Target, the galactitol utilization operon repressor of Enterobacteriaceae (possibly one domain of it): MNSFERRNKIVDLINTQGSVLVMDLSNTFGISEVTIRADLRLLEEKGLVTRFHGGAAKPGSHLAEGDNQEVILEDRYQLASDPKKRIAQAGCGNG

Starting antibody Fv, numbered sequentially along each chain: VH: QVQLVQSGAEVRKPGASVTVSCKTSGYTFTSHAIVWVRQAPGQGLEWMGVISPRRGKTYFAQKFKGRVTLTRDTSTSTVFMELSSLRSDDTAIYYCARLENLLKKNFLTLAIAFWGQGTLVTVSS VL: DIVMTQSPLSLPVTPGEAASISCRSSQSLLYSAGNNDLDWYLQKPGQSPQLLIYLASNRYTGVPHRFSGSGSGTEFTLKISRVEAEDVGVYYCMQNYREETFGQGTKVEIK

Predicted structure:
């Protein structure tokens, strides 16, 4: 999958799920977190995503939704929010 | 006018439990997480934990895991903090507060902007 | 846990003079995006804390411009360009990089 196709899929995932984690994208695409962060930076420059530490979310009205806060909190406490897209042990935190 | 109104002062003996309520108003309850911070007399602020708004997920400081329970009632827009196995060093003012979405360009973070009035919990024999 | 260390712990000031409070973290708070997730709070006597600065240098809504934050990585500074009587209280830094932790506080008082 080339970088253009990968970035389009990242935008599709964010539009469908509201937000994504760098770790989940790295596992999904089988590439480094550094490459994923570079993709998210480029998408942010185009206004297609809003970044946070460890991930990205939809821009605009979704910033008031509690789901974005939950994703950021999962990253701060180093917990996975979607166990089917990552190493299962990381997804079994306090939640 | 966002408001967080906490229940009144409590006195407990060591080994008991206490519950502090935090009733929110002036916004959609599920849009923001509620955090809990305490302050012992003459001491600094100490983060305890947070309950996420819509799904009720909880995140705790390691020090308080196993003793703190956070719950919410969406029908009354109220969050509850229960602290169990109380000790005299749990004497403190307990604050609830709302996590705000703060944006710098396209970078999103969370910080605390709206605080409750505080609830004094005194633990003495 | 990320340990936050403030200095000084007590800061007597003369109104109209500048004040500077430092905060050091045991780990870098710098994201790869170039932001530092560090807040500053003020707790005035008898009040709940209030947010002053987020992301190390951004003033929260309604905060006077005499307050400014700076720093990156592990070292951060809050400055008050001209202290007013209403600025007395205890100032806390707090990191949001991982499980949240506060500094010990710096008590600012009029001498």
């Amino acid at each position: 999958m080339n970088s253009f196709e990968r970035r389009n899929k990242i935008v599709d995932l964010i539009n469908t799920q509201g937000s994504v984690l760098v770790m989940d994208l790295s596992n999904t695409f089988g590439i480094s977190e550094v490459t994923i962060r570079a993709d998210l930076r480029l998408l942010e420059e185009k206004g297609l995503v809003t970044r946070f530490h460890g991930g990205a979310a939809k821009p605009g009205s979704h910033l008031a939704e509690g789901d974005n806060q939950e994703v950021i909190l999962e990253d701060r406490y180093q917990l996975a929010s979607d166990p089917k897209k990552r190493i299962a042990q990381a997804g079994c935190g306090n939640g | 006018q966002v408001q967080l109104v906490q229940s009144g002062a409590e006195v407990r003996k060591p080994g008991a439990s206490v519950t502090v309520s935090c009733k929110t108003s002036g916004y959609t309850f599920t849009s923001h997480a509620i955090v809990w911070v305490r302050q012992a007399p003459g001491q600094g602020l100490e983060w305890m934990g947070v309950i996420s708004p819509r799904r009720g997920k909880t995140y705790f400081a390691q020090k308080f895991k196993g003793r703190v329970t956070l719950t919410r009632d969406t029908s009354t827009s109220t969050v509850f903090m229960e602290l169990s196995s109380l000790r005299s060093d749990d004497t403190a003012i307990y604050y609830c507060a709302r996590l705000e979405n703060l944006l710098k360009k396209n970078f999103l973070t969370l910080a605390i902007a709206f605080w409750g009035q505080g609830t004094l919990v005194t633990v003495s024999s | 846990d990320i340990v936050m260390t403030q200095s000084p712990l007590s800061l007597p000031v003369t109104p109209g003079e500048a004040a500077s409070i430092s905060c050091r973290s045991s780990q870098s708070l710098l994201y790869s995006a170039g932001n530092n997730d560090l807040d500053w709070y003020l707790q005035k006597p008898g009040q709940s804390p209030q947010l002053l600065i987020y992301l190390a240098s951004n003033r929260y809504t309604g905060v006077p411009h005499r307050f400014s934050g700076s720093g990156s990585g592990t070292e951060f500074t809050l400055k008050i360009s001209r202290v007013e009587a209403e600025d007395v209280g205890v100032y806390y830094c707090m990191q949001n990089y991982r499980e949240e932790t506060f500094g010990q506080g710096t008590k600012v008082e009029i001498k």

All structures here were modelled, so every effect on binding is a prediction rather than a measurement.

## Round 1: Three polar positions

Heavy-chain Ser31, which grazed target Gly66 and its neighbors, became Asp. In the light chain, Asn35, without a steady contact, became Asp, and Asn96, against target Arg76, became Gln. This binder was predicted to be a far stronger hit than the start and became the current lead.

In a shifted pose, Asp31 made a backbone hydrogen bond with target Gly66, Asp35 formed a salt bridge with target Arg51, and Gln96 hydrogen-bonded to target Arg76. The added polar pairing plausibly helped, though no substitution was tested alone.

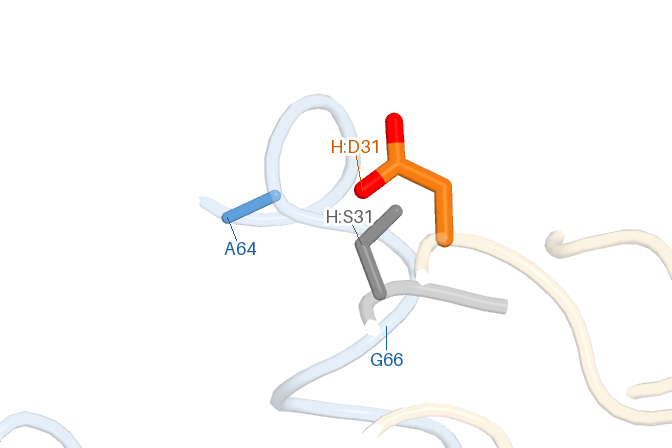
Heavy-chain Ser31 to Asp near target Ala64 and Gly66, with the old side chain gray, the new one orange and target residues blue. Throughout, dashed lines are the polar contacts of just the one model drawn; only those that persist from model to model count as bonds in the text.

## Round 2: CDR-H3 leucines

Heavy-chain Leu103, touching target His62, became His, and heavy-chain Leu108, backbone-bonded to target Arg51, became Pro. The pair probably impaired binding severely and was dropped.

The pose moved, His103 found no steady partner, and Pro108 touched target Ile72 but lost the Arg51 bond. Proline has no amide hydrogen to donate, which may explain that loss.

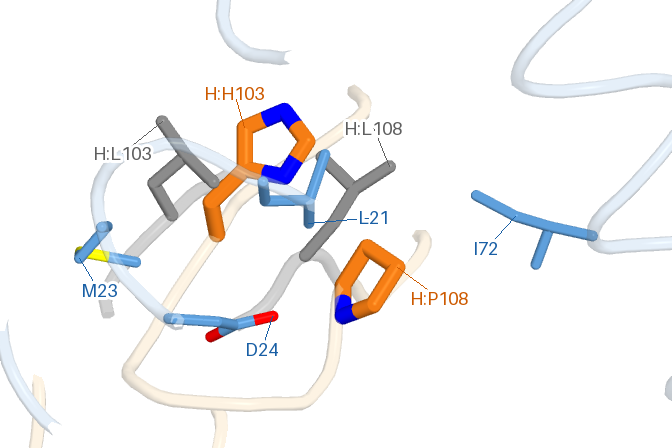
Heavy-chain Leu108 to Pro and Leu103 to His near target Leu21, Met23, Asp24 and Ile72, with the old binder laid onto the new pose.

## Round 3: Both CDR3 loops

Heavy-chain Phe107, lying against target Arg51 and Phe52, became Ala. Light-chain Glu100, salt-bridged to target Arg76 and hydrogen-bonded to Tyr77, became Gly. The variant was predicted to bind far less strongly and was discarded.

No reliable pose emerged. Removing the ring and the carboxylate presumably sacrificed both packing and charge pairing.

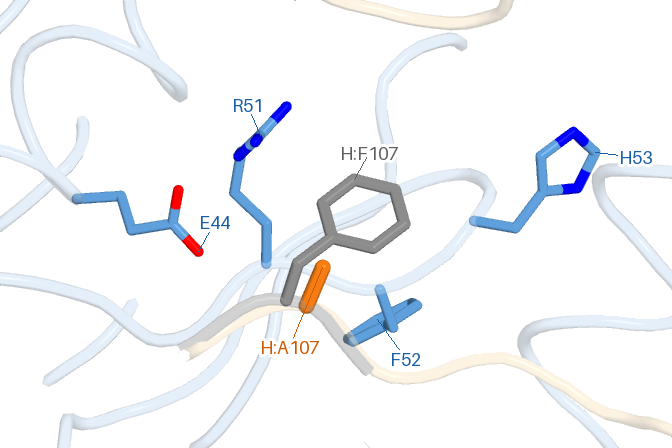
Heavy-chain Phe107 to Ala beside target Arg51, Phe52 and His53.

## Round 4: CDR-H2 and CDR-L1

Heavy-chain Tyr59, resting on target Leu73 and Tyr77, became Glu, while light-chain Leu30, with no steady contact, became Asn. In the model, the binder greatly underperformed the current lead, which stayed.

Its placement was uncertain. Glutamate likely suited that hydrophobic patch poorly, although Asn30 could have disturbed its own loop.

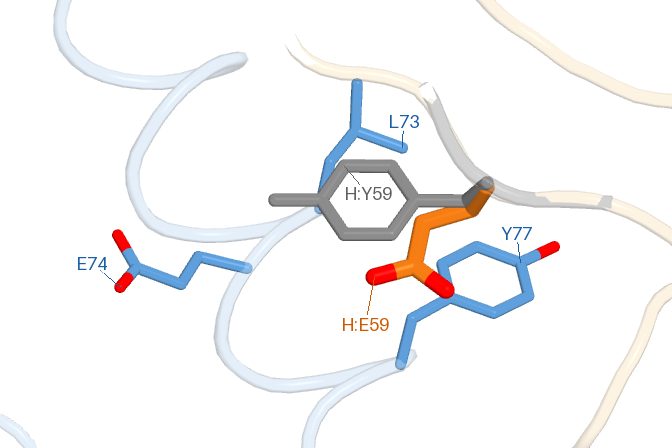
Heavy-chain Tyr59 to Glu near target Leu73, Glu74 and Tyr77, with the variant laid onto the earlier pose.

## Round 5: Light-chain acids

Light-chain Asp37, hydrogen-bonded to target His53, became Glu, and light-chain Glu99, against target Tyr77, became Leu. Introduced into this binder, they improved predicted binding and were carried forward.

The longer Glu37 kept the hydrogen bond and also pressed against His53. Leu99 still met Tyr77, and a nonpolar side chain may suit that ring better than a charged one.

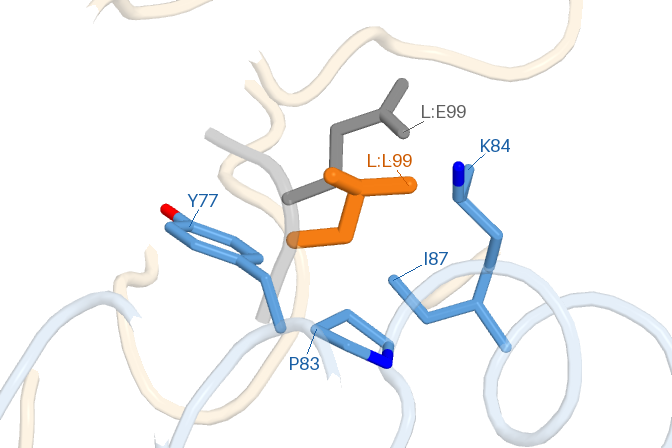
Light-chain Glu99 to Leu near target Tyr77, Pro83, Lys84 and Ile87.

## Round 6: A lysine and an alanine

Heavy-chain Lys105, which only brushed target Glu44, became Gly, and light-chain Ala33, against target Arg41, became Glu. When these entered the current lead, predicted binding improved, and both were kept.

Glu33 added a salt bridge to Arg41, while Gly105 made no steady contact. Heavy-chain Asn106 and light-chain Ser32 gained hydrogen bonds to target Glu44 and Arg41, respectively. Charge pairing was a likely contributor, and glycine may have let CDR-H3 settle.

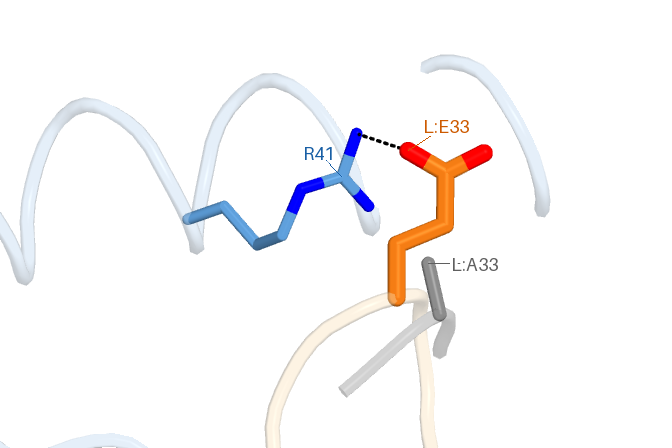
Light-chain Ala33 to Glu beside target Arg41.

## Round 7: A leucine and a tyrosine

Heavy-chain Leu108, backbone-bonded to target Arg51 and touching Asn68 and Ile72, became Lys. Light-chain Tyr31, which met target Arg37 and His53 and hydrogen-bonded to the Gly54 backbone, became Phe. This binder was a far weaker predicted hit than the current lead and was rejected.

The pose changed: Lys108 lost Arg51 and Ile72, and Phe31 moved to target Arg86, Ile87 and Ala88. Either the charge beside Ile72 or the missing hydroxyl could have been responsible.

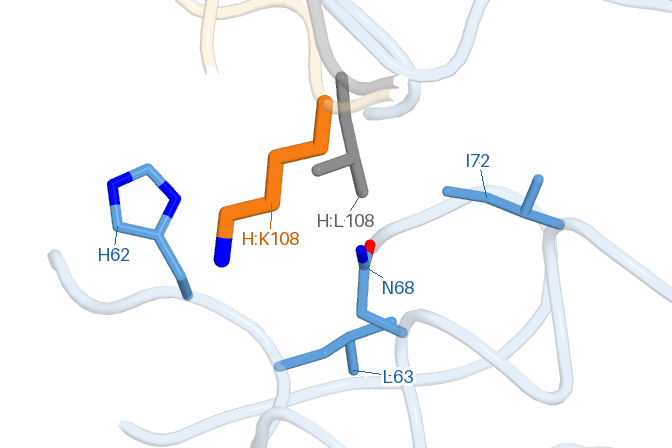
Heavy-chain Leu108 to Lys near target His62, Leu63, Asn68 and Ile72, with the old binder laid onto the new pose.

## Round 8: Three heavy-chain loops

Heavy-chain Ala33, backbone-bonded to target Gln69, became Thr; heavy-chain Arg54, salt-bridged to target Asp67, became Asn; and heavy-chain Asn106, bonded to the backbones of target Glu44 and Arg51, became Ser. Together they probably impaired binding and were not kept.

Thr33 added a hydrogen bond to Gln69, but Asn54 had only a neutral bond to Asp67, and Ser106 traded the Glu44 backbone for its side chain. Heavy-chain Val50 and Pro53 also lost packing, so the losses apparently outweighed the gains.

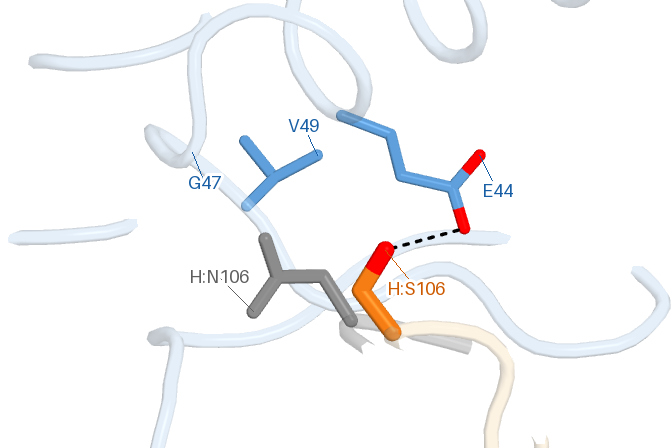
Heavy-chain Asn106 to Ser near target Glu44, Gly47 and Val49.

## Round 9: Phenylalanine in each chain

Heavy-chain Arg55, against target Glu70 and salt-bridged to Glu74, became Phe, as did light-chain Tyr31, bonded to target Gly54. The variant probably bound far less strongly and was set aside.

It could not be placed with confidence. Phenylalanine can supply neither the charge nor the hydroxyl. This repeat setback with Phe31 hinted that the hydroxyl mattered, without isolating it.

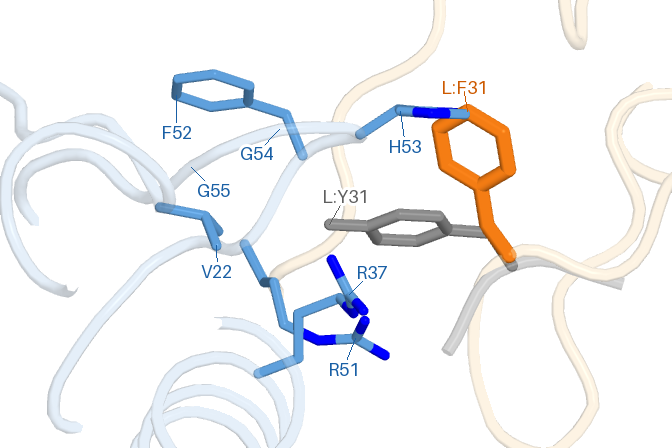
Light-chain Tyr31 to Phe near target Arg37, His53 and Gly54, with the variant laid onto the earlier pose.

## Round 10: Arginines in CDR-H2

Heavy-chain Ser52, hydrogen-bonded to target Glu70, and heavy-chain Tyr59, on target Leu73 and Tyr77, both became Arg. The modelled binder fell far short of the current lead, which was retained.

Arg52 gained a salt bridge to target Glu74 but lost the Glu70 bond, and Arg59 lost Leu73. Heavy-chain Val50 and Pro53 lost packing too, suggesting that the long side chains disrupted a close fit.

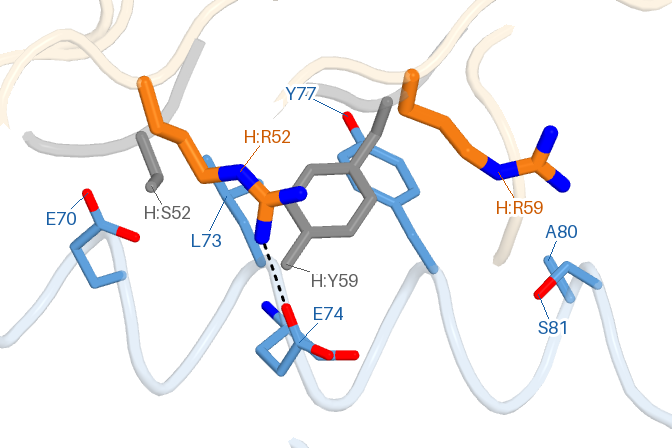
Heavy-chain Ser52 to Arg and Tyr59 to Arg near target Glu70, Leu73, Glu74 and Tyr77.

## Round 11: A proline and a serine

Heavy-chain Pro53, nestled against target Gly66, Gln69 and Glu70, became Thr. Light-chain Ser32, hydrogen-bonded to target Arg41, became Trp. In this binder, the substitutions sharply impaired predicted binding and were abandoned.

Trp32 touched target Arg37 and Arg41 without hydrogen bonding. Thr53 had no steady contact, and heavy-chain Arg54 and Arg55 lost their backbone bonds to Glu70, perhaps because proline had shaped the loop.

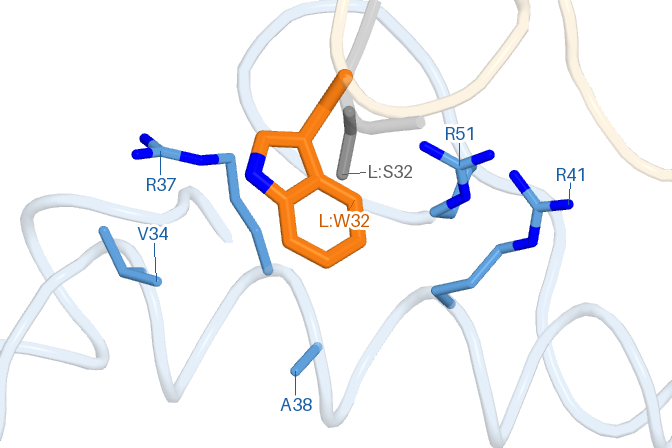
Light-chain Ser32 to Trp near target Arg37 and Arg41.

## Round 12: CDR-H1 and CDR-H3

Heavy-chain His32, hydrogen-bonded to target Glu65, became Phe, and heavy-chain Asn106, bonded to the target Glu44 backbone, became Asp. With these in the current lead, predicted binding declined, so neither stayed.

Both new residues touched the same partners without those bonds, and light-chain Ser32 lost its hold on target Arg41. Neither new side chain can ordinarily donate a hydrogen bond, a plausible cause.

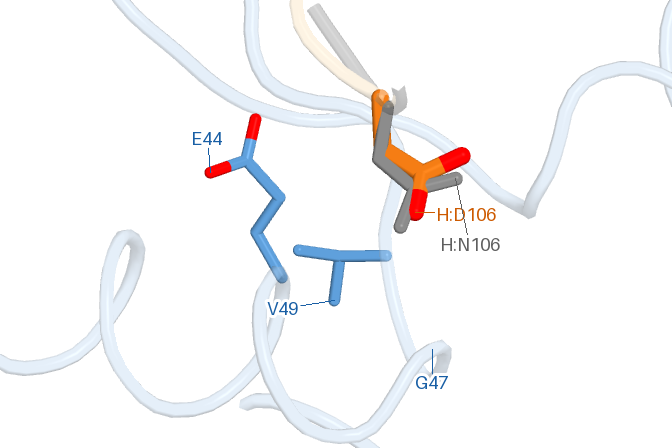
Heavy-chain Asn106 to Asp near target Glu44, Gly47 and Val49.

## Round 13: Hydrophobic residues of CDR-H3

Heavy-chain Phe107, on target Arg51 and Phe52, became Pro, and heavy-chain Leu110, against target Gln69, Ile72 and Leu73, became Asp. This binder was predicted to be a much weaker hit and was dropped.

The model gave no dependable complex. Losing the ring again and putting a charge against aliphatic side chains were both likely costs.

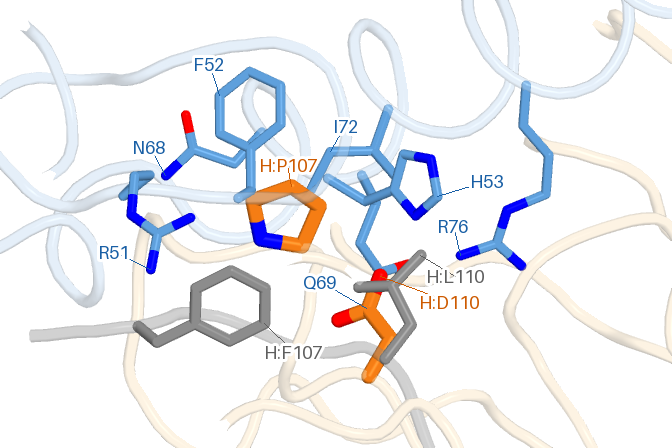
Heavy-chain Phe107 to Pro and Leu110 to Asp near target Arg51, Phe52, Gln69 and Ile72, with the variant laid onto the earlier pose.

## Round 14: A charge in each CDR3

Heavy-chain Asn106, at target Glu44, again became Asp, now with light-chain Leu99, on target Tyr77, changed to Lys. The combination probably impaired binding and was not adopted.

Asp106 lost the bond to the Glu44 backbone and sat near its like charge, while Lys99 hardly reached Tyr77. Serine had lost that bond too, suggesting that asparagine's amide suited this site.

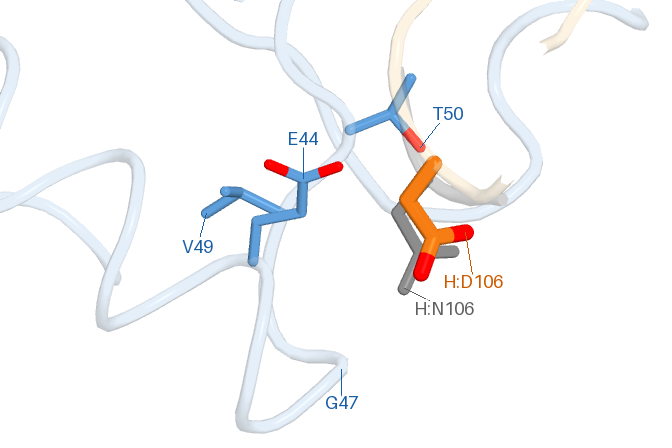
Heavy-chain Asn106 to Asp near target Glu44, Val49 and Thr50.

## Round 15: Arginine to lysine

Heavy-chain Arg54 and Arg55, salt-bridged to target Asp67 and Glu74 respectively, both became Lys. The variant probably bound about as strongly, and the current lead stood.

Lys55 kept the Glu74 bridge, and both lysines kept backbone bonds to target Glu70. Lys54 lost Asp67, so that bridge appeared dispensable.

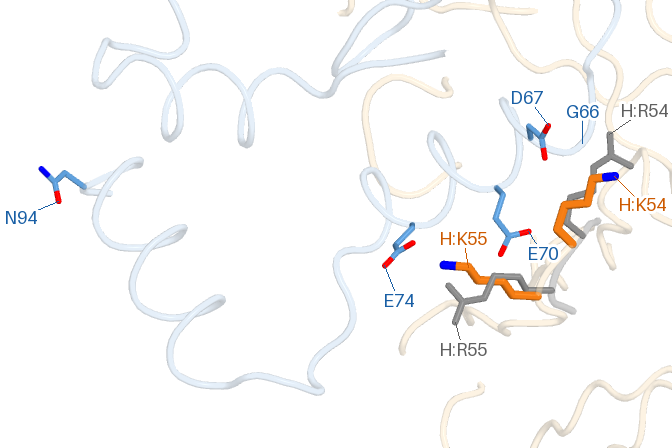
Heavy-chain Arg54 to Lys and Arg55 to Lys near target Asp67, Glu70 and Glu74.

## Round 16: Rings in both CDR1 loops

Heavy-chain Ala33, backbone-bonded to target Gln69, became Tyr. Light-chain Tyr31 and Glu37, both touching target His53, became His. The binder was computed to underperform the current lead by a wide margin and was discarded.

Tyr33 reached target Glu70 and Leu73, but the pose shifted and heavy-chain Asp31, Ser52 and Pro53 lost contacts. His31 lost target Arg37 and Gly54. Bulk at heavy-chain position 33 may have displaced its neighbors.

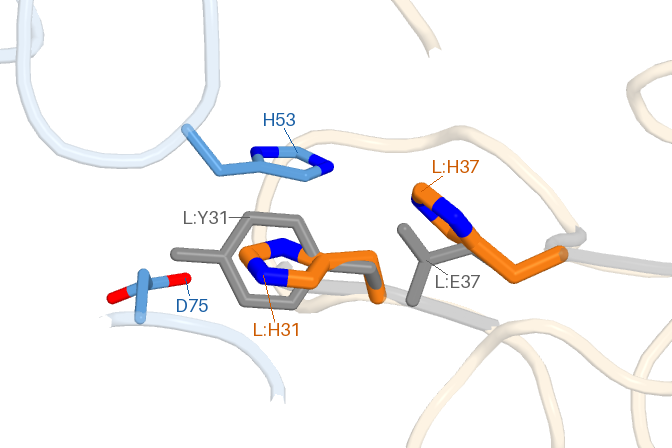
Light-chain Tyr31 to His and Glu37 to His near target His53 and Asp75, with the old binder laid onto the new pose.

## Round 17: Smaller hydroxyl side chains

Heavy-chain Asp31, backbone-bonded to target Gly66 but near the like charge of Glu65, reverted to Ser. Light-chain Tyr97, against target His53, became Thr. Introduced together, they impaired predicted binding and were not kept.

Ser31 lost the Gly66 bond and Thr97 only skimmed His53. These losses seemingly outweighed any relief of repulsion.

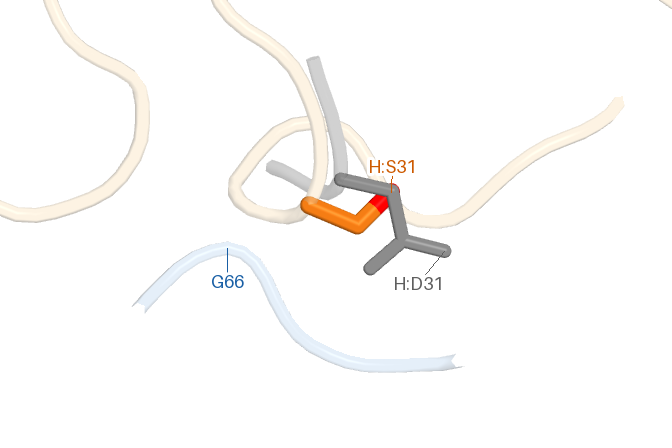
Heavy-chain Asp31 to Ser beside target Gly66.

## The final design

The best design came from round 6 and had a confidently modelled interface, with predicted binding far better than at the start. It carried heavy-chain Ser31 to Asp and Lys105 to Gly, and light-chain Ala33 to Glu, Asn35 to Asp, Asp37 to Glu, Asn96 to Gln and Glu99 to Leu.

Final sequence: VH: QVQLVQSGAEVRKPGASVTVSCKTSGYTFTDHAIVWVRQAPGQGLEWMGVISPRRGKTYFAQKFKGRVTLTRDTSTSTVFMELSSLRSDDTAIYYCARLENLLKGNFLTLAIAFWGQGTLVTVSS VL: DIVMTQSPLSLPVTPGEAASISCRSSQSLLYSEGDNELDWYLQKPGQSPQLLIYLASNRYTGVPHRFSGSGSGTEFTLKISRVEAEDVGVYYCMQQYRLETFGQGTKVEIK

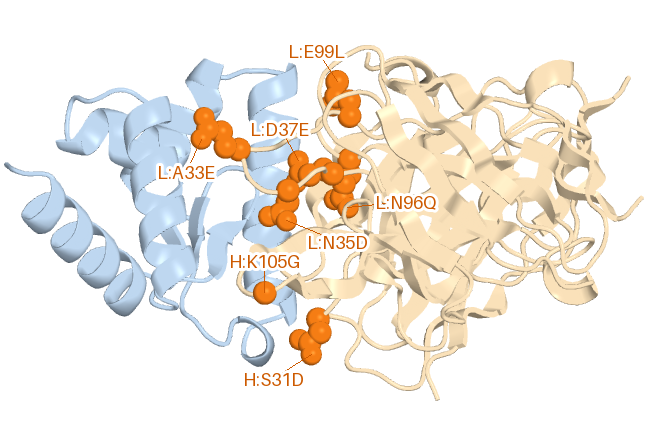
The final complex, with the target pale blue, the binder pale orange and side chains that differ from the start as orange spheres.

Because substitutions were tested in groups, preferences at single positions were inferred. The predictions favored light-chain acids at 33, 35 and 100, facing target Arg41, Arg51 and Arg76, and heavy-chain Arg or Lys at 54 and 55, along the target's acidic stretch from Asp67 to Glu74. They favored hydrophobic or aromatic side chains on target Phe52, Ile72, Leu73 and Tyr77, supplied by heavy-chain Phe107, Leu108, Leu110 and Tyr59 and light-chain Leu99.

The models also favored light-chain Tyr31, Glu37 and Tyr97 around target His53, hydrogen bonds from heavy-chain Asp31, His32 and Asn106, and compact residues at heavy-chain 33, 52 and 53 and light-chain 32. They disfavored charges on the hydrophobic patches, proline at heavy-chain 107 or 108, and bulky replacements that bought new contacts at the expense of existing ones.